# Tuning a nanobody against a viral glutaredoxin domain protein

A phenylalanine just past the target's last helix is the landmark of this site, with aliphatic helix residues on one side and a short acidic tail on the other. The target is a glutaredoxin domain-containing protein from a viral metagenome, and the binder is a nanobody (VHH). All structures and binding outcomes here are computed, not measured.

Target: MEETFVKPEEKAYTIYSKSGCPNCIKVKNFLQEKKQSFRVIDCDDYLIEDKELFLNIIQQLANKSVKTFPMVFHNGKFVGGFEDTINHFDVLNAFSDTDF

Starting nanobody: QVKLEESGGGLVQAGRSLRLSCAASEHLSSDYGVGWFRQAPGKERESVAVINLRKGKISYADSVKGRFTISRDNAKKTLYLQMNSLKPEDTAVYYCAAIDFSEGLYASWGQGTQVTVSS

Backbone model:
């Protein structure tokens, strides 16, 4: 798994998703509606292979314990689940790139 | 991560004024954007007034221009929203939020404070 693990995108949202996850669908729809670049990583095979190893890799990438889907990153930094992604986008979107 | 706490909400008659406060747990550097957002029942959350702390640039939603003023007191680590000539349409939960535009891009949100404007 460690050698084949797909890491978060450096310049986009990344959604670690699984089957049977309503909030995974919600966050995909939210980012699509907001016309954001995002990649979906299907984690079903990771979870079948070794769930504990998967969660440890996510914990290292997020620098915190994360056990619930979706697991969302932006530009390589951990954002959170569905509600966290809404919050992150809403405040980020209130500022234009030229303001900084 | 900075913590934010709103206060000053309540019930107020149309045409009157209210001032909201947002206390920050630590000083916000010039790498921050900070501001006020609101969400009315059944509506999407919208920005009301935001400040780019590096340039001092302030932006207001069209619906509040001329009536609302954002300001801050650095010594008290507090952000304010002065809301004048309030209308029933201003009824919402008001949130303080900040985002650090340094490497982390971390966002912080307060719990919200209810503002209800009666006719």
């Amino acid at each position: 798994m460690e050698e084949t693990f797909v890491k978060p995108e450096e310049k986009a949202y990344t959604i670690y998703s699984k089957s049977g996850c309503p909030n995974c669908i919600k966050v995909k729809n939210f980012l699509q509606e907001k016309k954001q670049s995002f990649r979906v990583i299907d984690c079903d095979d990771y979870l079948i292979e070794d769930k504990e190893l998967f969660l440890n890799i996510i914990q290292q990438l997020a620098n915190k314990s994360v056990k619930t889907f979706p697991m969302v990153f932006h530009n390589g930094k951990f954002v959170g689940g569905f509600e966290d992604t809404i919050n992150h986008f809403d405040v980020l979107n209130a500022f234009s790139d030229t303001d900084f | 991560q900075v913590k934010l706490e709103e206060s000053g909400g309540g019930l107020v008659q149309a045409g009157r004024s209210l001032r909201l406060s947002c206390a920050a747990s630590e000083h916000l550097s010039s790498d921050y954007g900070v501001g006020w957002f609101r969400q009315a029942p059944g509506k999407e959350r919208e920005s009301v007034a935001v400040i780019n702390l590096r340039k001092g640039k302030i932006s207001y939603a069209d619906s509040v221009k001329g009536r609302f003023t954002i300001s801050r007191d650095n010594a008290k680590k507090t952000l304010y929203l002065q809301m004048n000539s309030l209308k029933p349409e201003d009824t919402a939960v008001y949130y303080c939020a900040a985002i650090d535009f340094s490497e982390g891009l971390y966002a912080s949100w307060g719990q919200g404070t209810q503002v209800t404007v009666s006719s």

Numbering is sequential along each chain, not an antibody scheme, and mutations are always in the binder. That phenylalanine is target F95, which binder V50, I99 and F101 touch in the starting model. CDR2 meets the tail, while framework residues F37, R45 and W109 lie along the helix. The starting design is the first running best.

## 1. G33N

The short version for G33N: much worse predicted binding. This CDR1 glycine only grazes target F95 and F100, and with asparagine there is no reliable bound model. A polar amide may be hard to fit beside two aromatic rings.

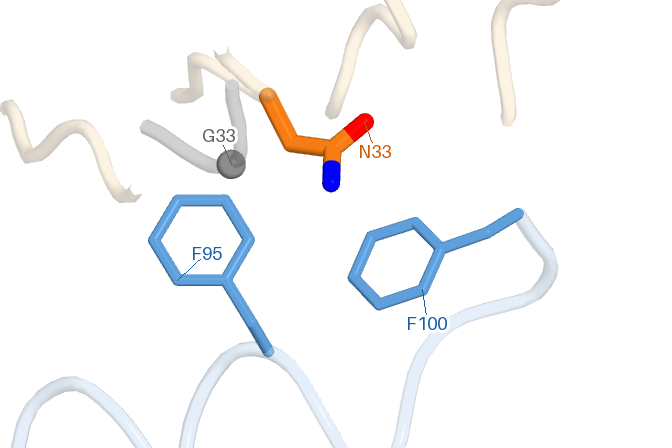
G33N near target F95 and F100, with the old side chain gray, the new one orange and target residues blue. In every panel, a dashed line is a polar contact in that particular model; the discussion ignores those that don't recur across predictions.

## 2. G33L

The G33L mutation is predicted to compromise affinity for the target. Leucine does rest against target F95, but the nanobody shifts. Despite new contacts elsewhere, binder R45 loses its hydrogen bond to target N87 and its salt bridge to target D90. Making room for leucine seems to cost more than it returns.

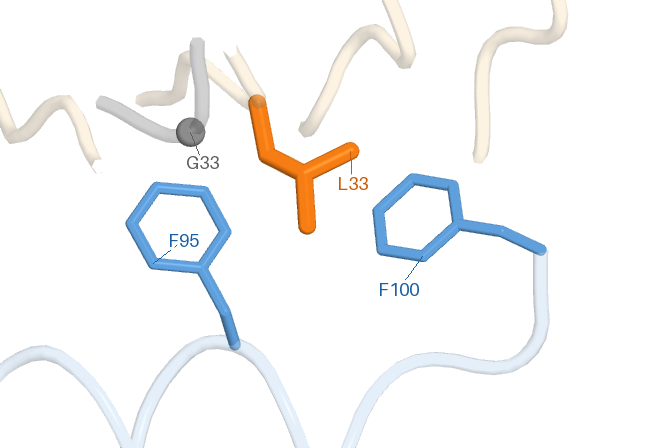
G33L with target F95 and F100.

## 3. F101Y

What F101Y does to predicted binding, relative to the running best, is reduce it. The CDR3 phenylalanine lies against target F95 and F100, whereas tyrosine keeps only F100. The added hydroxyl probably suits this nonpolar spot poorly.

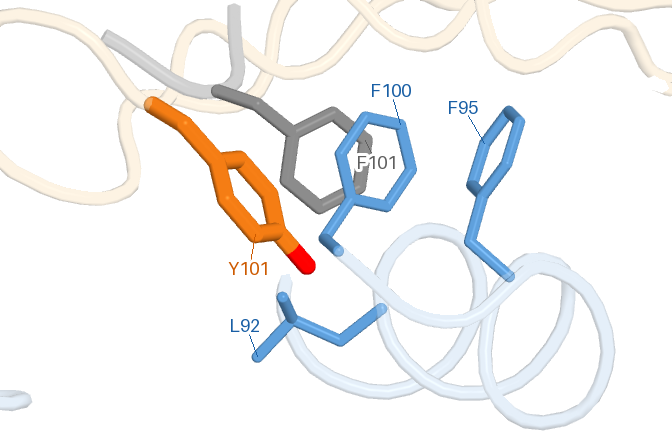
F101Y among target L92, F95 and F100.

## 4. G33Y

Modelled binding by G33Y trails the running best by a wide margin. Glycine's light touch on target F95 and F100 gives way to no dependable pose at all. Aromatic neighbors might suit a ring, but there is apparently no space for one.

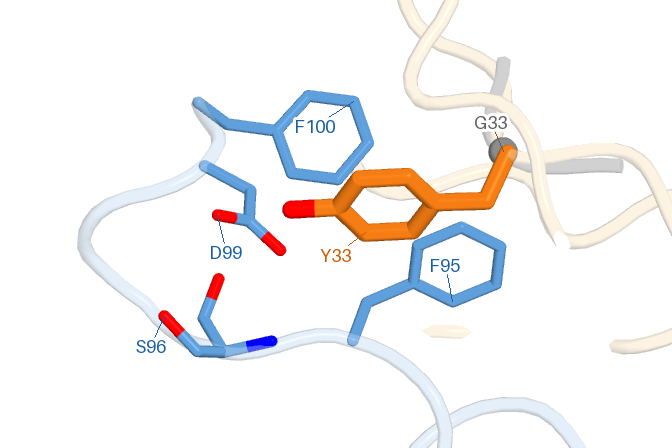
G33Y laid onto the earlier design's pose, near target F95, S96, D99 and F100.

## 5. K55N

The expected affinity with K55N roughly equals that of the running best. The CDR2 lysine hydrogen-bonds to the backbone of target T98, while asparagine merely brushes target D99. Binder R54 and K57 pick up other tail contacts, which may compensate. K55 stays.

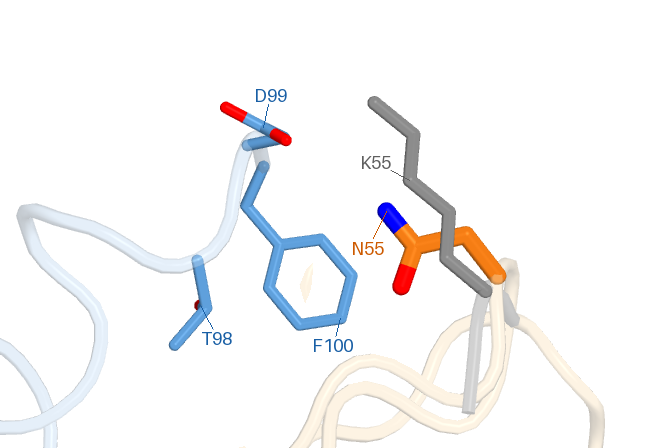
K55N beside target T98, D99 and F100.

## 6. K57R

If you make K57R in this binder, predicted binding goes up. Arginine keeps lysine's salt bridge to target D99 and adds a hydrogen bond to target S96. Its broad guanidinium group has several donors, which plausibly lets this CDR2 residue serve both partners. K57R becomes the running best.

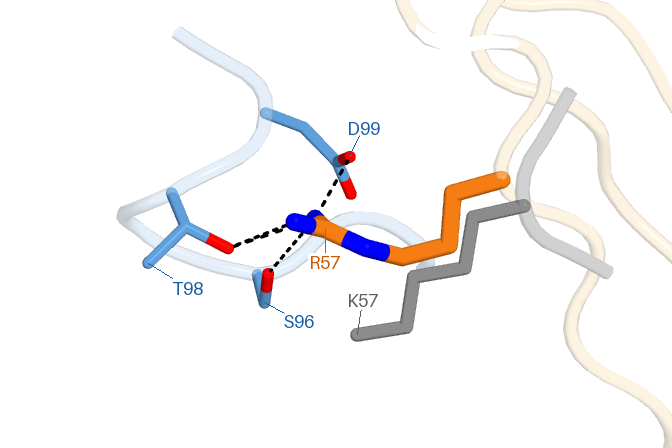
K57R with target S96, T98 and D99.

## 7. G33R

The short version for G33R: predicted binding is far weaker. Glycine sits just within reach of target F95, and arginine yields no trustworthy complex. The acidic tail is nearby, but a long, charged side chain probably cannot be accommodated here.

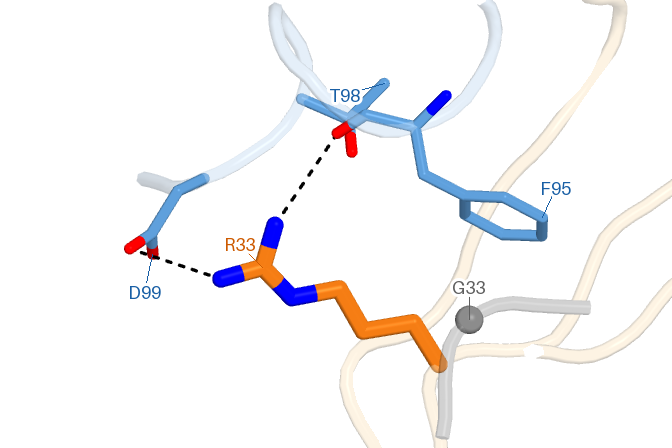
G33R near target F95, T98 and D99.

## 8. G33L/V34L/E103S

The G33L/V34L/E103S mutations severely compromise predicted affinity. Binder G33 and V34 previously skim target F95, and E103 in CDR3 skims target K77. The mutant has no convincing pose. G33L is a suspect, having hurt by itself, but this larger drop cannot be assigned to one mutation.

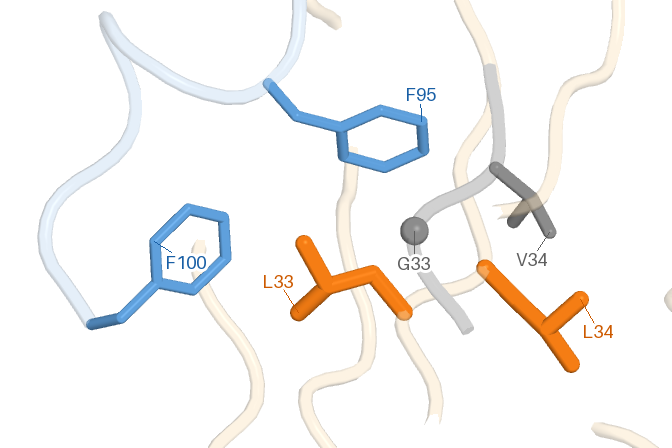
G33L/V34L beside target F95 and F100.

## 9. V50W

What V50W does to modelled binding is reduce it sharply. Like the CDR2 valine, tryptophan contacts target F95, and it adds a hydrogen bond to the backbone of target A94. However, binder W109 loses its bond to the backbone of target N87. The bulky indole may disturb how the framework sits on the helix.

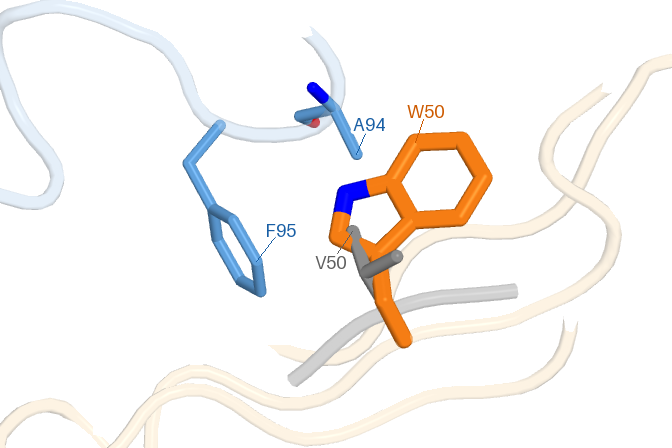
V50W with target A94 and F95.

## 10. R57L

Predicted binding by R57L falls behind the running best. Arginine engages target S96 and D99, while leucine finds no lasting partner. Binder N52 and F101 also lose contacts with target D99. This fits the idea that a positive charge at 57 helps hold the tail.

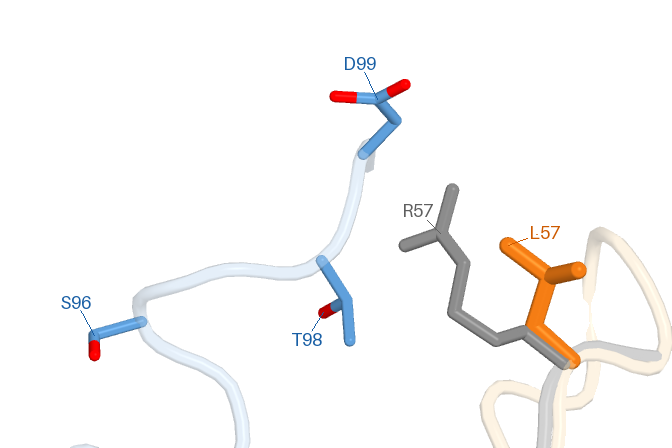
R57L near target S96, T98 and D99.

## 11. F101S

The computed affinity with F101S is far below that of the running best. Phenylalanine now touches target F95, D99 and F100, and serine retains only F100. A small polar group presumably leaves much of the ring's space unfilled.

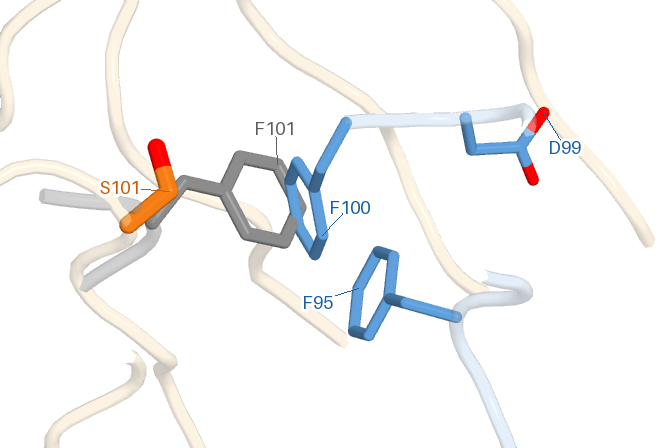
F101S with target F95, D99 and F100.

## 12. G104M

If you make G104M, predicted binding stays about where it is. This CDR3 glycine hovers near target H74, N75 and K77. Methionine reaches target F100, but binder A107 comes off target H88, so gain and loss may cancel. The mutation is not kept.

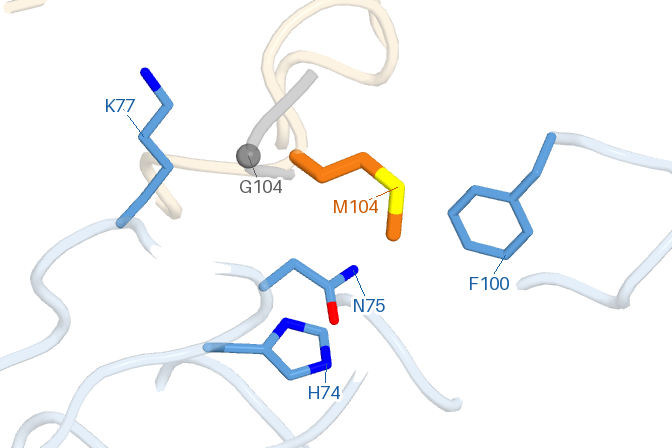
G104M among target H74, N75, K77 and F100.

## 13. G33P/F101H/Y106L

The short version for G33P/F101H/Y106L: a large predicted loss of binding. Beforehand, binder G33 grazes target F95, F101 sits against target F95, D99 and F100, and Y106 leans on target K77. Afterward, no credible pose emerges. Positions 33 and 101 have both proved sensitive, but the three effects cannot be separated.

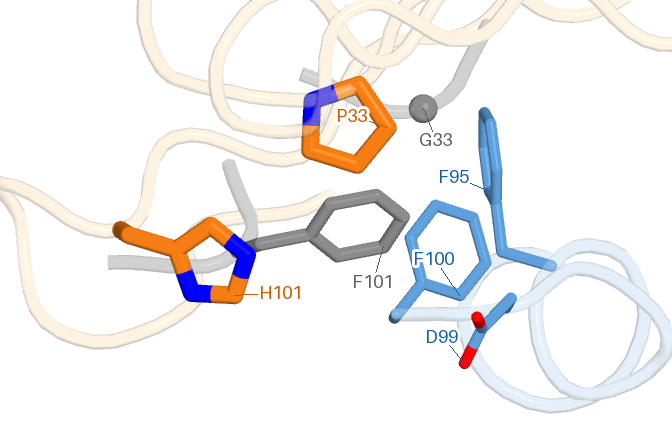
F101H and G33P near target F95, D99 and F100.

## 14. V50F

The V50F mutation is expected to weaken affinity. Phenylalanine extends valine's contact with target F95 to target A94. Meanwhile, binder F37 loses target A94, and binder E44 loses its salt bridge to target K34. As with tryptophan, extra bulk seems to unsettle the framework contacts.

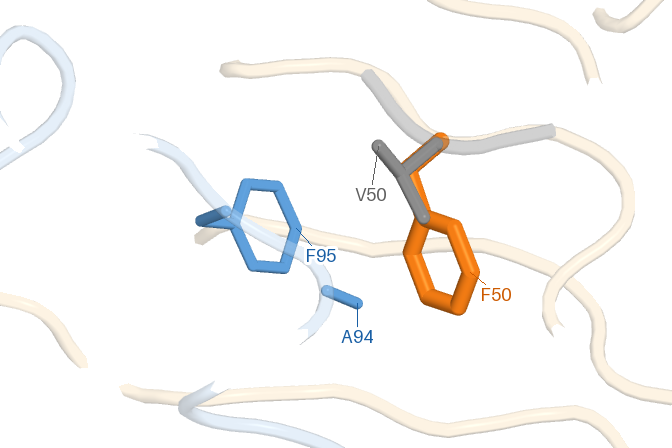
V50F against target A94 and F95.

## 15. N52Y/R57K/F101G

What N52Y/R57K/F101G does to predicted binding is cut it drastically. In CDR2, asparagine's hydrogen bonds to target D99 are traded for tyrosine packing on target F95 and F100. Lysine holds neither of arginine's partners, and glycine at 101 scarcely reaches target F100. All three positions lose target D99, though no single mutation can be blamed.

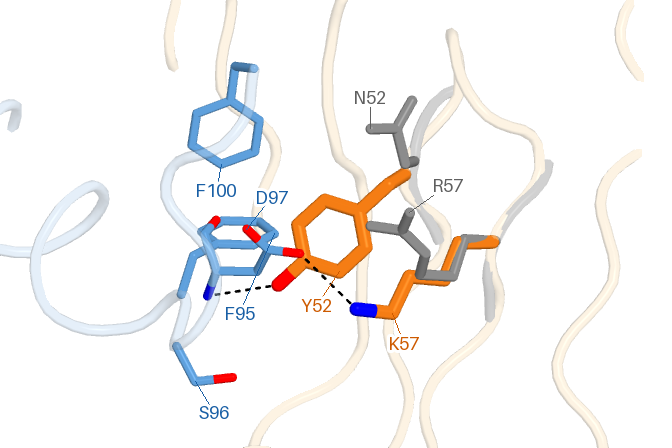
N52Y/R57K with target F95, S96, D97 and F100, the old binder laid onto the new pose.

## 16. L105I

Modelled binding by L105I resembles that of the running best. The CDR3 leucine contacts target H74 and F100, and its backbone hydrogen-bonds to target H88. Isoleucine only brushes target K77, F78 and H88. The contacts don't explain why this costs so little. L105 stays for this round.

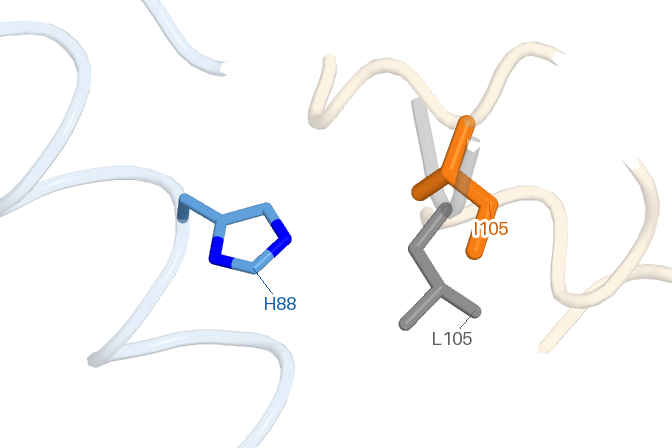
L105I near target H88, the old binder laid onto the new pose.

## 17. I99L/E103D/A107V

The predicted affinity with I99L/E103D/A107V exceeds that of the running best. Leucine at 99 keeps target L92 and F95 and swaps target V91 for F100. Valine at 107 keeps target H88 and picks up V91, while aspartate at 103, like glutamate, hardly touches target K77. Better hydrophobic packing by CDR3 is a reasonable guess, but no mutation is isolated. All three join the running best.

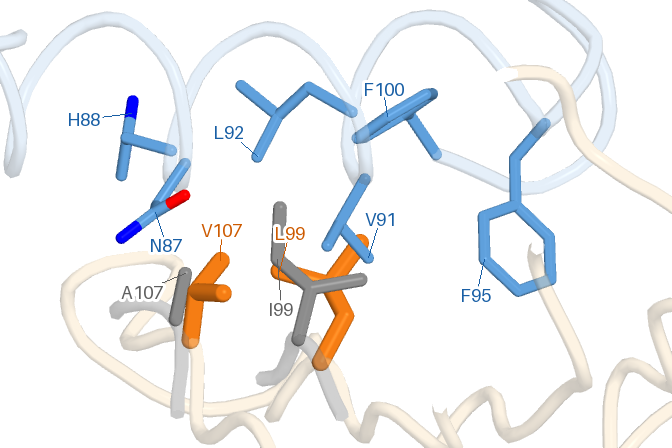
I99L/A107V among target N87, H88, V91, L92, F95 and F100.

## 18. L99D

If you make L99D, expected binding plummets. Leucine nestles against target L92, F95 and F100, whereas aspartate gives no reliable complex. The two side chains are similar in shape, so the likely problem is burying a charge among nonpolar groups.

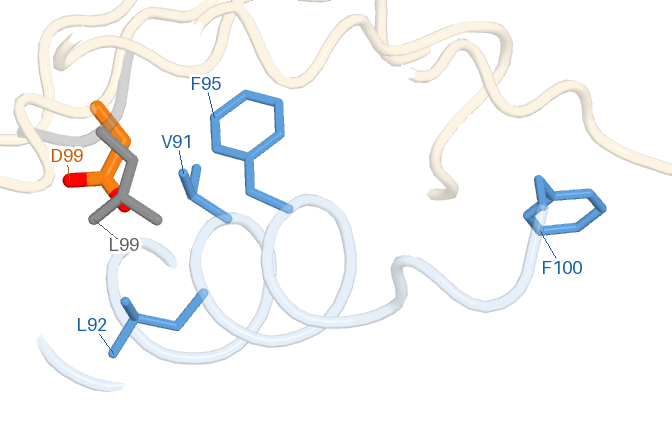
L99D with target V91, L92, F95 and F100.

## 19. L105V

The short version for L105V: better predicted binding. Leucine contacts target L92 and F100, while valine lies against target strand residues K77 and V79. The backbone hydrogen bond to target H88 passes from binder 105 to G104. Binder V107 gains target N87, and binder L99 trades target F95 for V91. The shorter side chain may let CDR3 settle differently. L105V is kept.

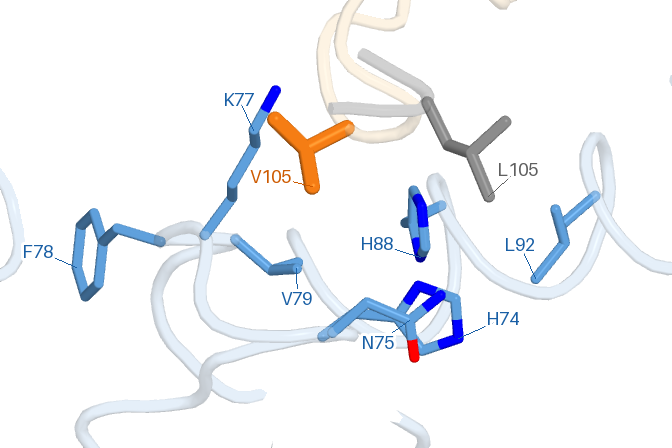
L105V among target H74, N75, K77, F78, V79, H88 and L92.

## What this target wants

The best design overall is K57R/I99L/E103D/L105V/A107V. It has a confidently modelled interface and is predicted to bind far better than the starting nanobody.

Final nanobody: QVKLEESGGGLVQAGRSLRLSCAASEHLSSDYGVGWFRQAPGKERESVAVINLRKGRISYADSVKGRFTISRDNAKKTLYLQMNSLKPEDTAVYYCAALDFSDGVYVSWGQGTQVTVSS

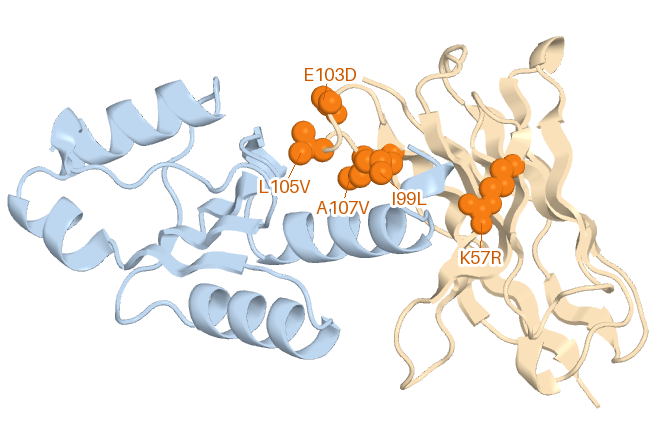
The final complex, with the target pale blue, the binder pale orange and side chains that differ from the start as orange spheres.

The predictions favor closely fitting nonpolar side chains over target V91, L92, F95 and F100: leucine at binder 99, phenylalanine at 101 and a compact valine at 50. Valine at 105 covers the target's strand, and valine at 107 meets its helix, although the latter was only tried in combination.

At the tail, they favor arginine at binder 57, reaching target S96 and D99, with binder N52 bonding to the backbone of target D99. Framework residues F37, E44, R45 and W109 supply packing, hydrogen bonds and salt bridges to the target's helices. They were never mutated, but several mutants predicted to be weaker lose some of those contacts.

Binder positions 55 and 104 each tolerate the one substitution tried. The predictions argue against replacing glycine at 33, putting aromatics at 50, removing the charge at 57, burying an acid at 99, or making 101 smaller or more polar.